The starting design is an antibody Fv whose heavy and light chains both contact the target, a universal stress protein from Bacteroides. All structures and binding outcomes here come from computation, not from experiment.

Target sequence: METNEKLIAVVEIGGDKATQFWARADDLAQAYNEKSTDIVYSVKKLPDSDNLFHFFATSKEEMMQETLLECSREFLDKLLTLVPSECVRISVVGPKAG

Starting design: VH: QVQLQESGAEVMKPGASVKISCKATGYSITNHYMEWMKQRPGGGLEYIGEISLEYDYIYYNEKFKGKATFTADTSSNTAYMQLSSLTSEDSAVYYCAREDPFSAYWGQGTTLTVSS VL: DIELTQSPATLSVTPGDSVSLSCRASQSVAHGLHWYQQKSHEPPRLLIKYVSKSMSGIPSRFSGSGSGTDFTLSINSVETEDFGMYFCGQSGVVPSTFGGGTKLEIK

This is the structural model for those sequences.
């Protein structure tokens, strides 16, 4: 139902920190969403994986993936602080070539 | 103004296939996911899946794998869903939609009746 | 798949009453819970996305709250145009799923 959101990152959490990460990441997204009227962040937990998360950003005005990532850099950087950094593996999703 | 216009009602025989169209105006279908839903009378909504031309990505709910096929034609700005091997259980209203936290647009619905 | 259970199945109220509609998820969907209104022969109308974010043009009497598994849509001072079906939907855990609905009807 989040069909028109743009995927900005895939995050894999090592060790036993995944549940803690999900709760904190969701809280972080909601905190940003309360402060901003221009970009909404969300996280989806994938089926069959307790430690893999997809992060989405939706901008009020249409913007290119590169610009959306630049606007989201602070949010993405803060994701790395939610659990010990050695537990976090993040892959930022680049624009589709076209 | 963004608008999603679906094709008209269909009456089909069991075993046939049908292709429902969803023409978008006011934006390019290459820039947003398009999702498809099923609603039977008296029943709730079911999510069929989604297509993104931007990400070259299609997802089908397991319940609809082999039943539904999504395609799109960028020159006419139209998304399509084909339903195959129709049975009476496919009788429902089908919606295309584009939703995000700032906007939501739904087609008017396509009523499919499969007469046994 | 995440099962969403809405209660009550039917709410009978008089215009001016304030009501709360419940949606419970079989497991956490975090804040990925949305509320829809549907009137006869119309597509669903998205009221609230991500628990509490009201969509443009939605009257302020609609509000949402909750997190995890328990969610509430509140309608403060129901108006006659509010009668109809209300659905919750979730997108926190793939695949997206919908509740069975609550019918809001005039008493």
């Amino acid at each position: 139902m989040e069909t028109n959101e743009k995927l900005i990152a895939v995050v894999e959490i090592g060790g036993d920190k995944a549940t803690q990460f999900w709760a904190r990441a969701d809280d972080l997204a909601q905190a940003y969403n309360e402060k901003s009227t221009d970009i909404v962040y969300s996280v989806k937990k994938l089926p069959d994986s307790d430690n893999l998360f997809h992060f989405f950003a939706t901008s009020k005005e249409e913007m290119m993936q590169e610009t959306l990532l630049e606007c989201s850099r602070e949010f993405l950087d803060k994701l790395l602080t939610l659990v010990p950094s050695e537990c976090v593996r993040i892959s930022v999703v680049g624009p589709k070539a076209g | 103004q963004v608008q999603l216009q679906e094709s008209g009602a269909e009456v089909m025989k069991p075993g046939a296939s049908v292709k429902i169209s969803c023409k978008a105006t006011g934006y390019s279908i290459t820039n947003h996911y398009m999702e498809w839903m099923k609603q039977r009378p008296g029943g709730g909504l079911e999510y069929i899946g989604e297509i993104s031309l931007e990400y070259d990505y299609i997802y089908y709910n397991e319940k609809f794998k082999g039943k539904a096929t999504f395609t799109a034609d960028t020159s006419s700005n139209t998304a399509y869903m084909q339903l195959s091997s129709l049975t009476s259980e496919d009788s429902a209203v089908y919606y295309c939609a584009r939703e995000d936290p700032f906007s939501a647009y739904w087609g008017q619905g396509t009523t499919l009746t499969v007469s046994s | 798949d995440i099962e969403l259970t809405q209660s009550p199945a039917t709410l009978s109220v008089t215009p001016g009453d304030s009501v709360s509609l419940s949606c419970r998820a079989s497991q956490s969907v975090a804040h990925g819970l949305h509320w829809y209104q549907q009137k006869s022969h119309e597509p669903p109308r998205l009221l609230i996305k991500y628990v509490s974010k009201s969509m443009s043009g939605i009257p302020s009497r609609f509000s949402g709250s909750g997190s995890g598994t328990d969610f509430t849509l509140s309608i403060n001072s129901v108006e006659t145009e509010d009668f109809g079906m209300y659905f919750c939907g979730q997108s926190g855990v793939v695949p997206s799923t919908f509740g069975g609905g609550t019918k809001l009807e005039i008493k």

The prefixes H: and L: mark the binder's heavy and light chains, and unprefixed residues belong to the target. Numbering is sequential along each chain, not by an antibody scheme.

CDR-H3 rests on the target's strands, with H:P101 and H:F102 against V40 and T58, while H:E54 forms a salt bridge with K6. In the light chain, L:H31 hydrogen-bonds to D26 on a helix, L:Y50 hydrogen-bonds to S42, and CDR-L3 pairs with the backbone of K45. Each variant is built on the best design so far, called the parent, and compared with it.

## Variant 1: L:A30G

L:A30, in CDR-L1, lies against W22 and D26 on the helix. Our calculations indicate that L:A30G favors complex formation, and this variant becomes the parent. Glycine only grazes those residues, while H:H32 gains a hydrogen bond to E2. Removing the methyl group may let the binder settle more comfortably against the helix.

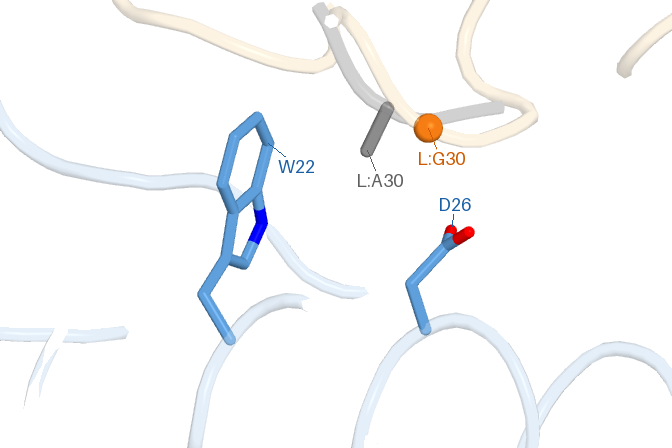
L:A30G beside W22 and D26, with the old side chain in gray, the new one in orange and target residues in blue. Only one of the repeated predictions is pictured each time, with dashes for its possible hydrogen bonds; the text follows the consensus of the predictions, so the two can differ.

## Variant 2: H:Y55K

H:Y55, in CDR-H2, packs against L7 and hydrogen-bonds to its backbone. Per the model, H:Y55K probably lowers affinity sharply, so the parent stays. No reliable pose emerges. A flexible, charged lysine is likely a poor substitute for a rigid ring bearing a hydroxyl.

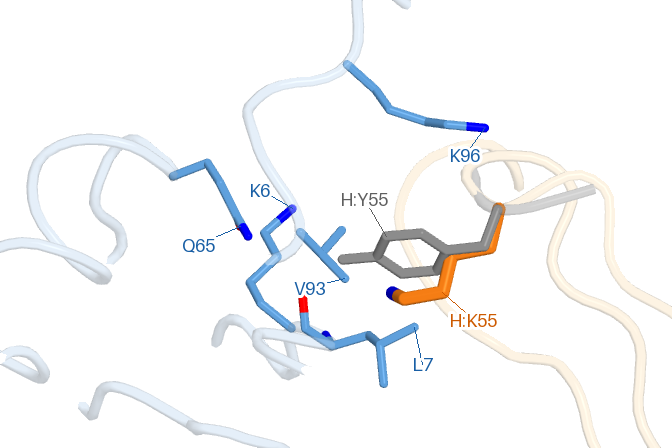
H:Y55K laid onto the parent's pose, near K6, L7, Q65, V93 and K96.

## Variant 3: H:Y33F

H:Y33, in CDR-H1, contacts F56 on a target strand. With the binder modified by H:Y33F, predicted affinity holds steady, and the change is not kept. Phenylalanine retains the F56 contact, and H:Y55 picks up a hydrogen bond to Q65. The hydroxyl at this position appears dispensable.

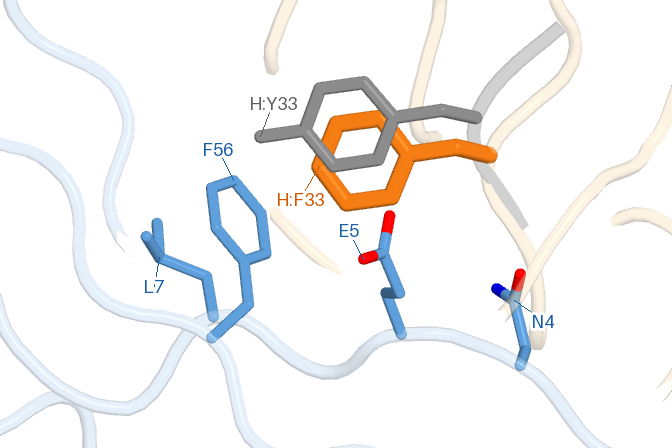
H:Y33F with N4, E5, L7 and F56.

## Variant 4: L:S28K

L:S28, in CDR-L1, only brushes W22. In the modelled complex, L:S28K is an affinity-neutral change and is not carried forward. Lysine stays just as peripheral, which probably explains the tolerance. H:E54 loses a backbone hydrogen bond to K96 with no evident net cost.

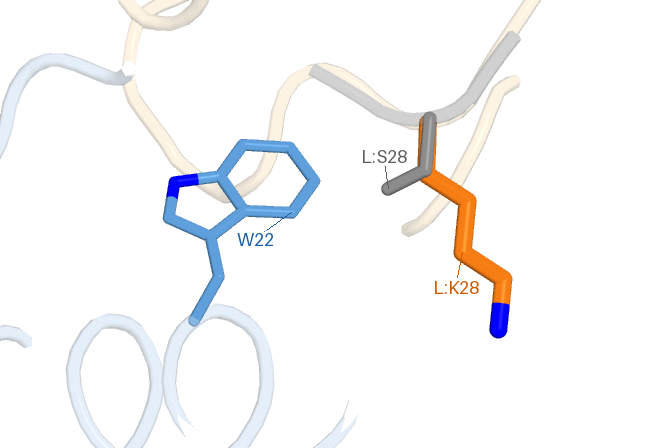
L:S28K beside W22.

## Variant 5: H:Y33M + L:G30L

H:Y33 rests on F56, and L:G30 sits at the margin of W22 and D26. The H:Y33M + L:G30L variant is expected to bind far less tightly than the parent, which is retained. It cannot be placed on the target with confidence. Losing the aromatic ring, adding bulk beside the helix, or both could be responsible.

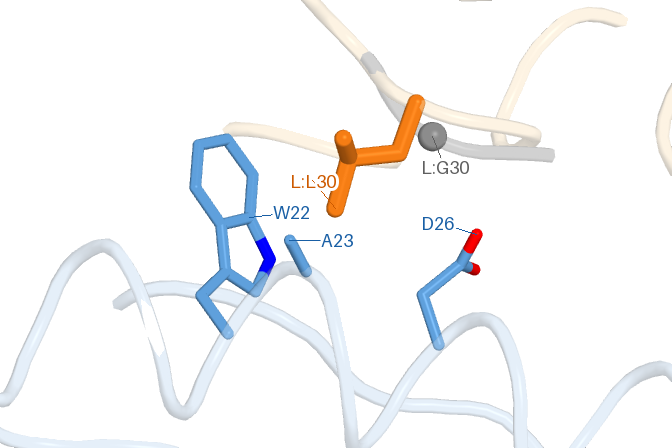
L:G30L with W22, A23 and D26.

## Variant 6: L:S91D

L:S91, in CDR-L3, makes only glancing contact with K44. Predicted binding under L:S91D is preserved, and the parent remains. Aspartate packs against K44 and forms a salt bridge with it, and L:V93 gains contact with K45, but H:H32 loses its bond to E2. That loss, or the cost of stripping water from the charges, may cancel the benefit.

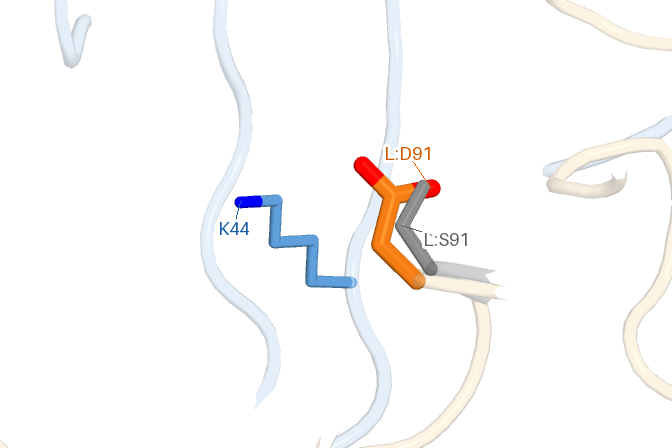
L:S91D beside K44.

## Variant 7: H:F102E + L:G92F

H:F102, in CDR-H3, nestles among T3, V40, T58, S59 and K60, while L:G92 forms a backbone hydrogen bond with K45. Our calculations indicate that H:F102E + L:G92F strongly disfavors complex formation, and both changes are dropped. No dependable pose results. Glutamate puts a charge where a ring was packed, and phenylalanine could crowd the backbone pairing, but their effects cannot be separated.

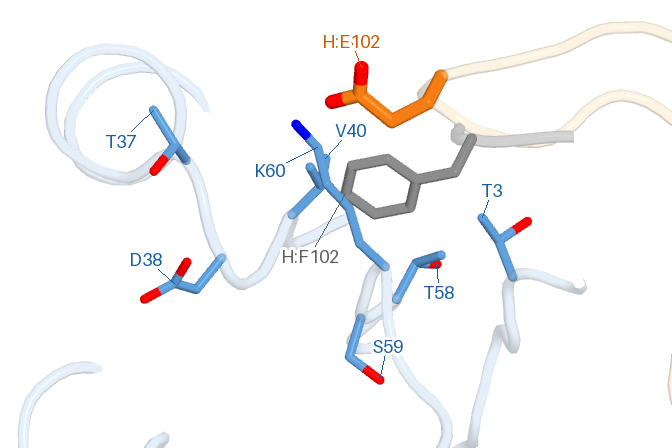
H:F102E with T3, T37, D38, V40, T58, S59 and K60.

## Variant 8: H:D100H + L:V29I

H:D100, in CDR-H3, hydrogen-bonds to T3 and contacts T58, whereas L:V29, in CDR-L1, scarcely reaches W22. Per the model, H:D100H + L:V29I probably lowers affinity severely, leaving the parent in place. The binder's position is uncertain. Disrupting the T3 bond is a plausible cause, although isoleucine might also disturb CDR-L1.

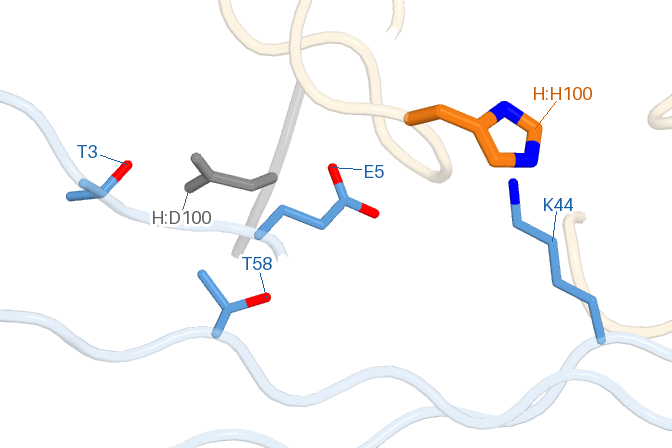
H:D100H laid onto the parent's pose, near T3, E5, K44 and T58.

## Variant 9: L:V94K

L:V94, in CDR-L3, lies along K44, K45, L46 and P47 and bonds to K45 through its backbone. With L:V94K, predicted affinity falls steeply, and the change is discarded. The model finds no convincing pose. A positive charge probably suits neither the nonpolar L46 and P47 nor the neighboring lysines.

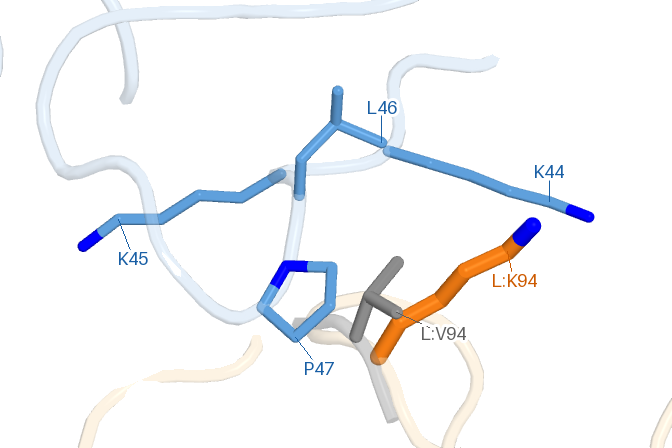
L:V94K with K44, K45, L46 and P47.

## Variant 10: H:E54D

H:E54, in CDR-H2, makes a salt bridge with K6 and a backbone hydrogen bond to K96. In the modelled complex, H:E54D is an affinity-reducing change and is not kept. Aspartate keeps the K96 bond and packs there, but the salt bridge disappears. H:H32 also trades its E2 bond for contact with E5. The shorter acid apparently cannot reach K6.

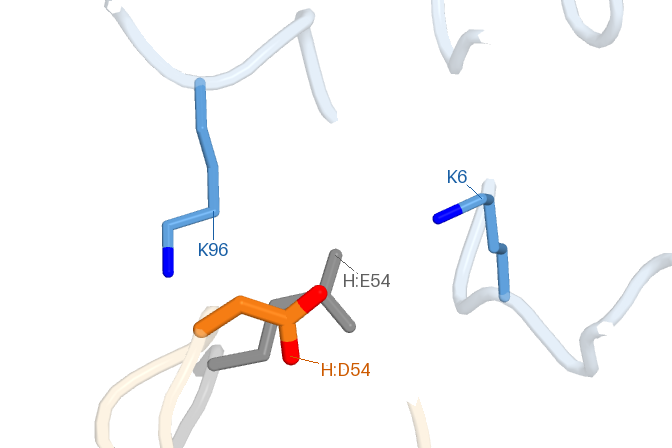
H:E54D with K6 and K96.

## Variant 11: L:V94L

L:V94 runs alongside the stretch from K44 to P47, where a strand gives way to a loop. The L:V94L variant is expected to bind more tightly than the parent and replaces it. Leucine packs against K44, L46 and P47 and preserves the backbone bond to K45. Elsewhere, H:R98 gains a hydrogen bond to T3, H:E54 packs against K6 and L:S28 against W22, while the contacts of H:H32 with N4 and H:E54 with K96 lapse. A slightly longer aliphatic side chain may fit this patch better.

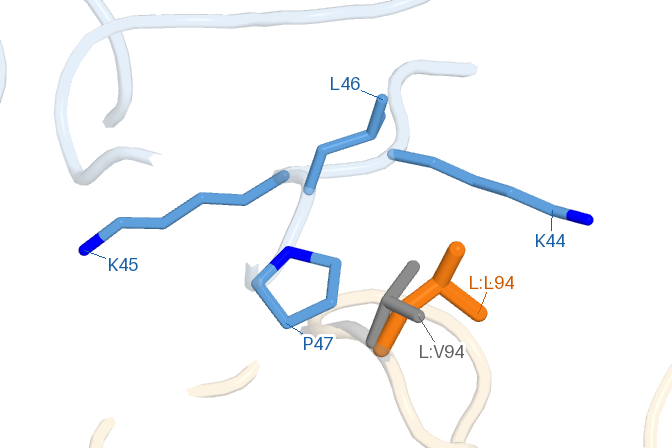
L:V94L with K44, K45, L46 and P47.

## Variant 12: H:H32I

H:H32, in CDR-H1, contacts E2 and hydrogen-bonds to the backbone of T3. Predicted binding under H:H32I is greatly impaired, so histidine stays. Isoleucine makes no stable target contact, and the packing of H:E54 on K6 and L:S28 on W22 is lost. The target's polar N-terminal segment seems to need a hydrogen-bonding partner here.

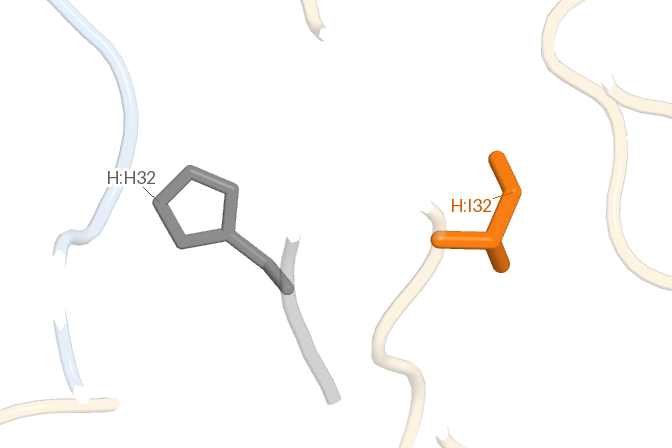
H:H32I with the parent binder laid onto the new pose, and no target residue close enough to be drawn.

## Variant 13: H:Y33R + L:V29F

H:Y33 packs against F56, and L:V29 lies at the fringe of W22. Our calculations indicate that H:Y33R + L:V29F strongly disfavors complex formation, and neither change is kept. Arginine exchanges the F56 contact for a salt bridge with E5 but comes close to the like-charged K44, while phenylalanine remains peripheral. H:Y55, H:Y57 and H:D100 lose contact with V93, H54 and E5, respectively. Repulsion and lost packing may outweigh the salt bridge, though L:V29F could contribute.

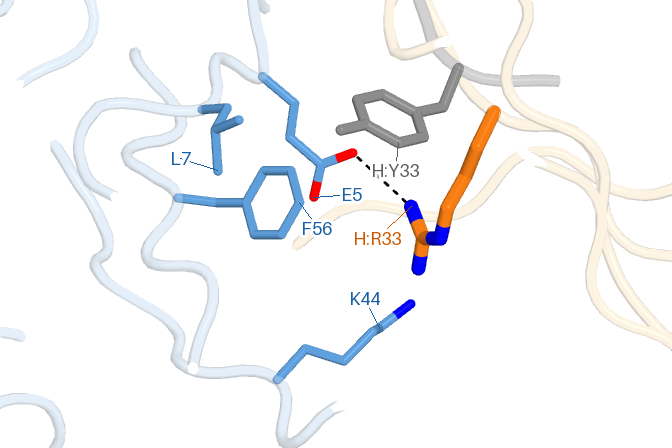
H:Y33R with E5, L7, K44 and F56.

## Variant 14: H:E54D + H:F102R

H:E54 pairs with K6, and H:F102 sits among T3, T37, V40, T58, S59 and K60. Per the model, H:E54D + H:F102R probably lowers affinity drastically, and the parent stands. No trustworthy pose is obtained. H:E54D alone was already unfavorable in an earlier parent, and arginine may add to the damage by bringing positive charge near K60.

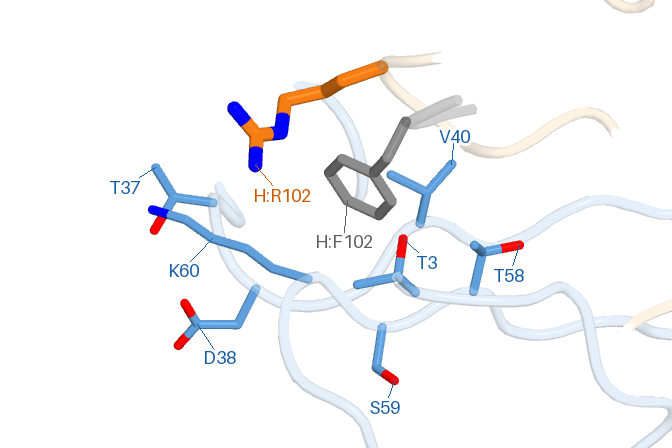
H:F102R with T3, T37, D38, V40, T58, S59 and K60.

## Variant 15: L:L94Y

L:L94 contacts K44, L46 and P47 and bonds to the K45 backbone. With L:L94Y, predicted affinity falls sharply, so leucine is retained. Tyrosine keeps all these contacts, so they do not explain the result. Elsewhere, H:H32 regains N4, but H:R98 loses T3, H:D100 loses E5 and L:S28 loses its packing on W22. The larger ring may shift the whole binder.

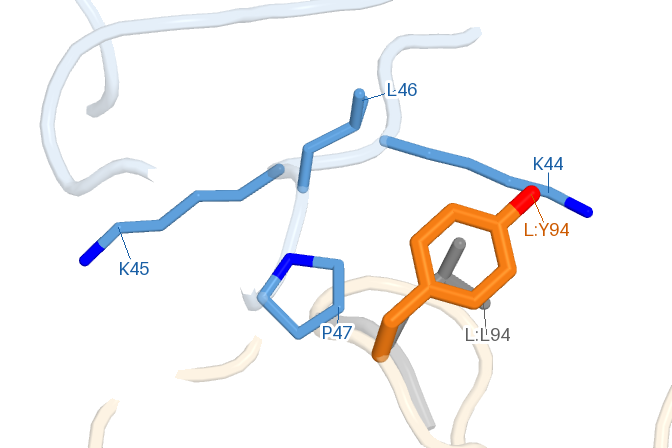
L:L94Y with K44, K45, L46 and P47.

## Variant 16: H:Y55F

H:Y55 packs against K6, L7 and the target's V93, and hydrogen-bonds to the L7 backbone. In the modelled complex, H:Y55F is a strongly affinity-reducing change and is set aside. Phenylalanine keeps the packing but loses the hydrogen bond, and H:Y57, H:D100 and L:L94 lose contact with H54, E5 and K44, respectively. Together with H:Y55K, this suggests that the tyrosine hydroxyl anchors CDR-H2 to the strand.

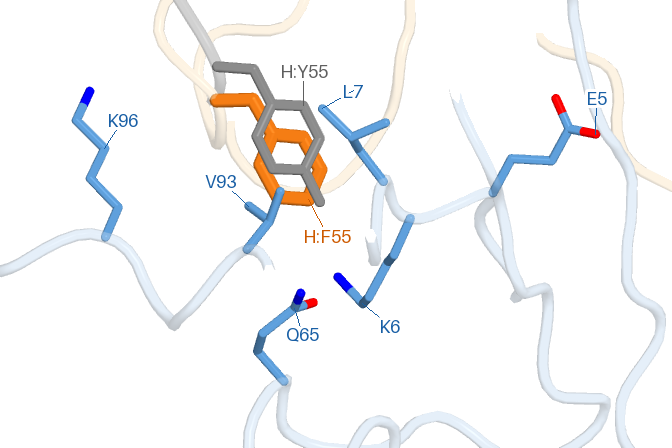
H:Y55F with E5, K6, L7, Q65, V93 and K96.

## Variant 17: H:S103L + L:G30L

H:S103, in CDR-H3, hydrogen-bonds to T3, while L:G30 hardly meets W22 and D26. The H:S103L + L:G30L variant is expected to bind much more weakly than the parent, which remains. H:L103 packs against M1 and T3 without the hydrogen bond, and L:L30 against W22, A23 and D26. H:Y57, L:S28 and L:V93 lose their packing on the target. The missing bond or crowding at the helix could be the cause, since neither change is tested alone.

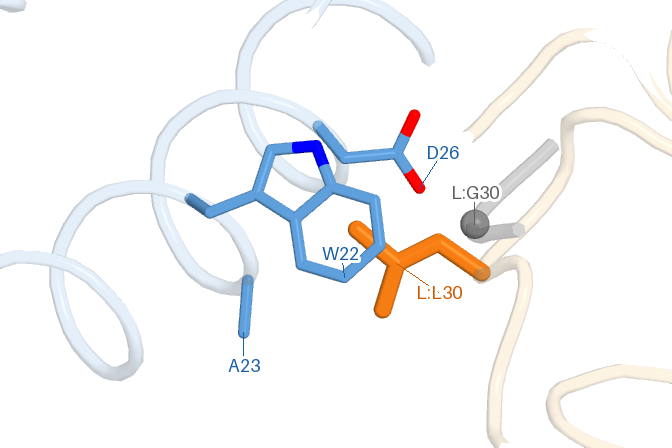
L:G30L against W22, A23 and D26.

## Variant 18: H:Y33W + H:Y59L

H:Y33 contacts F56, and H:Y59, in CDR-H2, contacts P47. Predicted binding under H:Y33W + H:Y59L is improved, and both changes are carried forward. Tryptophan and leucine keep the same partners. However, H:E50 loses a salt bridge with K44, H:R98 loses its bond to T3, and framework residue H:E62 approaches the like-charged D48, so the contacts do not account for the gain. Better nonpolar fit at either position is possible.

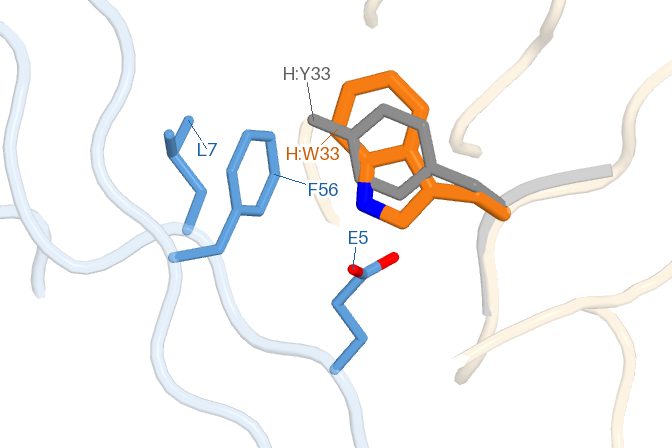
H:Y33W with E5, L7 and F56.

## Final design

The best design overall is variant 18, which carries L:A30G, L:V94L, H:Y33W and H:Y59L. Its interface is modelled with confidence, and it is predicted to bind far better than the starting design.

Final sequence: VH: QVQLQESGAEVMKPGASVKISCKATGYSITNHWMEWMKQRPGGGLEYIGEISLEYDYILYNEKFKGKATFTADTSSNTAYMQLSSLTSEDSAVYYCAREDPFSAYWGQGTTLTVSS VL: DIELTQSPATLSVTPGDSVSLSCRASQSVGHGLHWYQQKSHEPPRLLIKYVSKSMSGIPSRFSGSGSGTDFTLSINSVETEDFGMYFCGQSGVLPSTFGGGTKLEIK

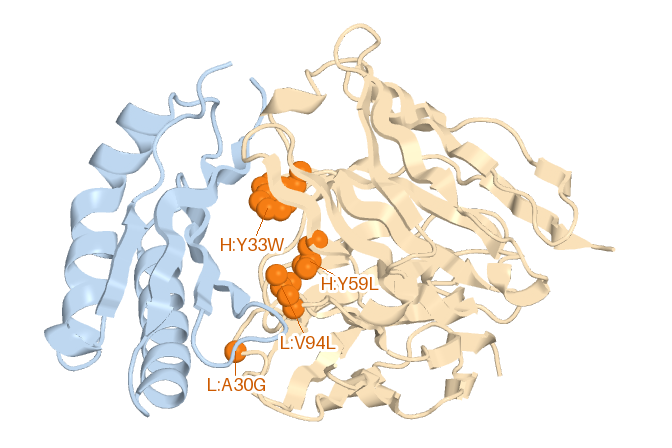
The final complex, with the target in pale blue, the binder in pale orange and side chains that differ from the start as orange spheres.

## What the target wants

The predictions favor precise polar contacts along the target's N-terminal segment: histidine at H:32 for E2 and T3, glutamate at H:54 to reach K6, and tyrosine at H:55 for the L7 backbone. H:D100 and H:S103 bond to T3, and H:F102 packs among V40, T58 and K60. These three appear worth keeping, although they were changed only in pairs. L:H31, L:Y50 and the L:G92 backbone supply further hydrogen bonds to D26, S42 and K45.

Against L46 and P47, the predictions favor a medium-sized aliphatic residue at L:94, with leucine the best of those tried. They also favor glycine at L:30 beside the helix and an aromatic ring at H:33 against F56, where tryptophan does best when accompanied by leucine at H:59.

They argue against lysine or tyrosine at L:94, removing the H:55 hydroxyl, shortening H:54 and placing isoleucine at H:32. Charge at H:33 or H:102 and bulk at L:30 are suspect on the weaker evidence of paired changes. Added charge at L:28 or L:91 brings no predicted gain, even when it forms a salt bridge.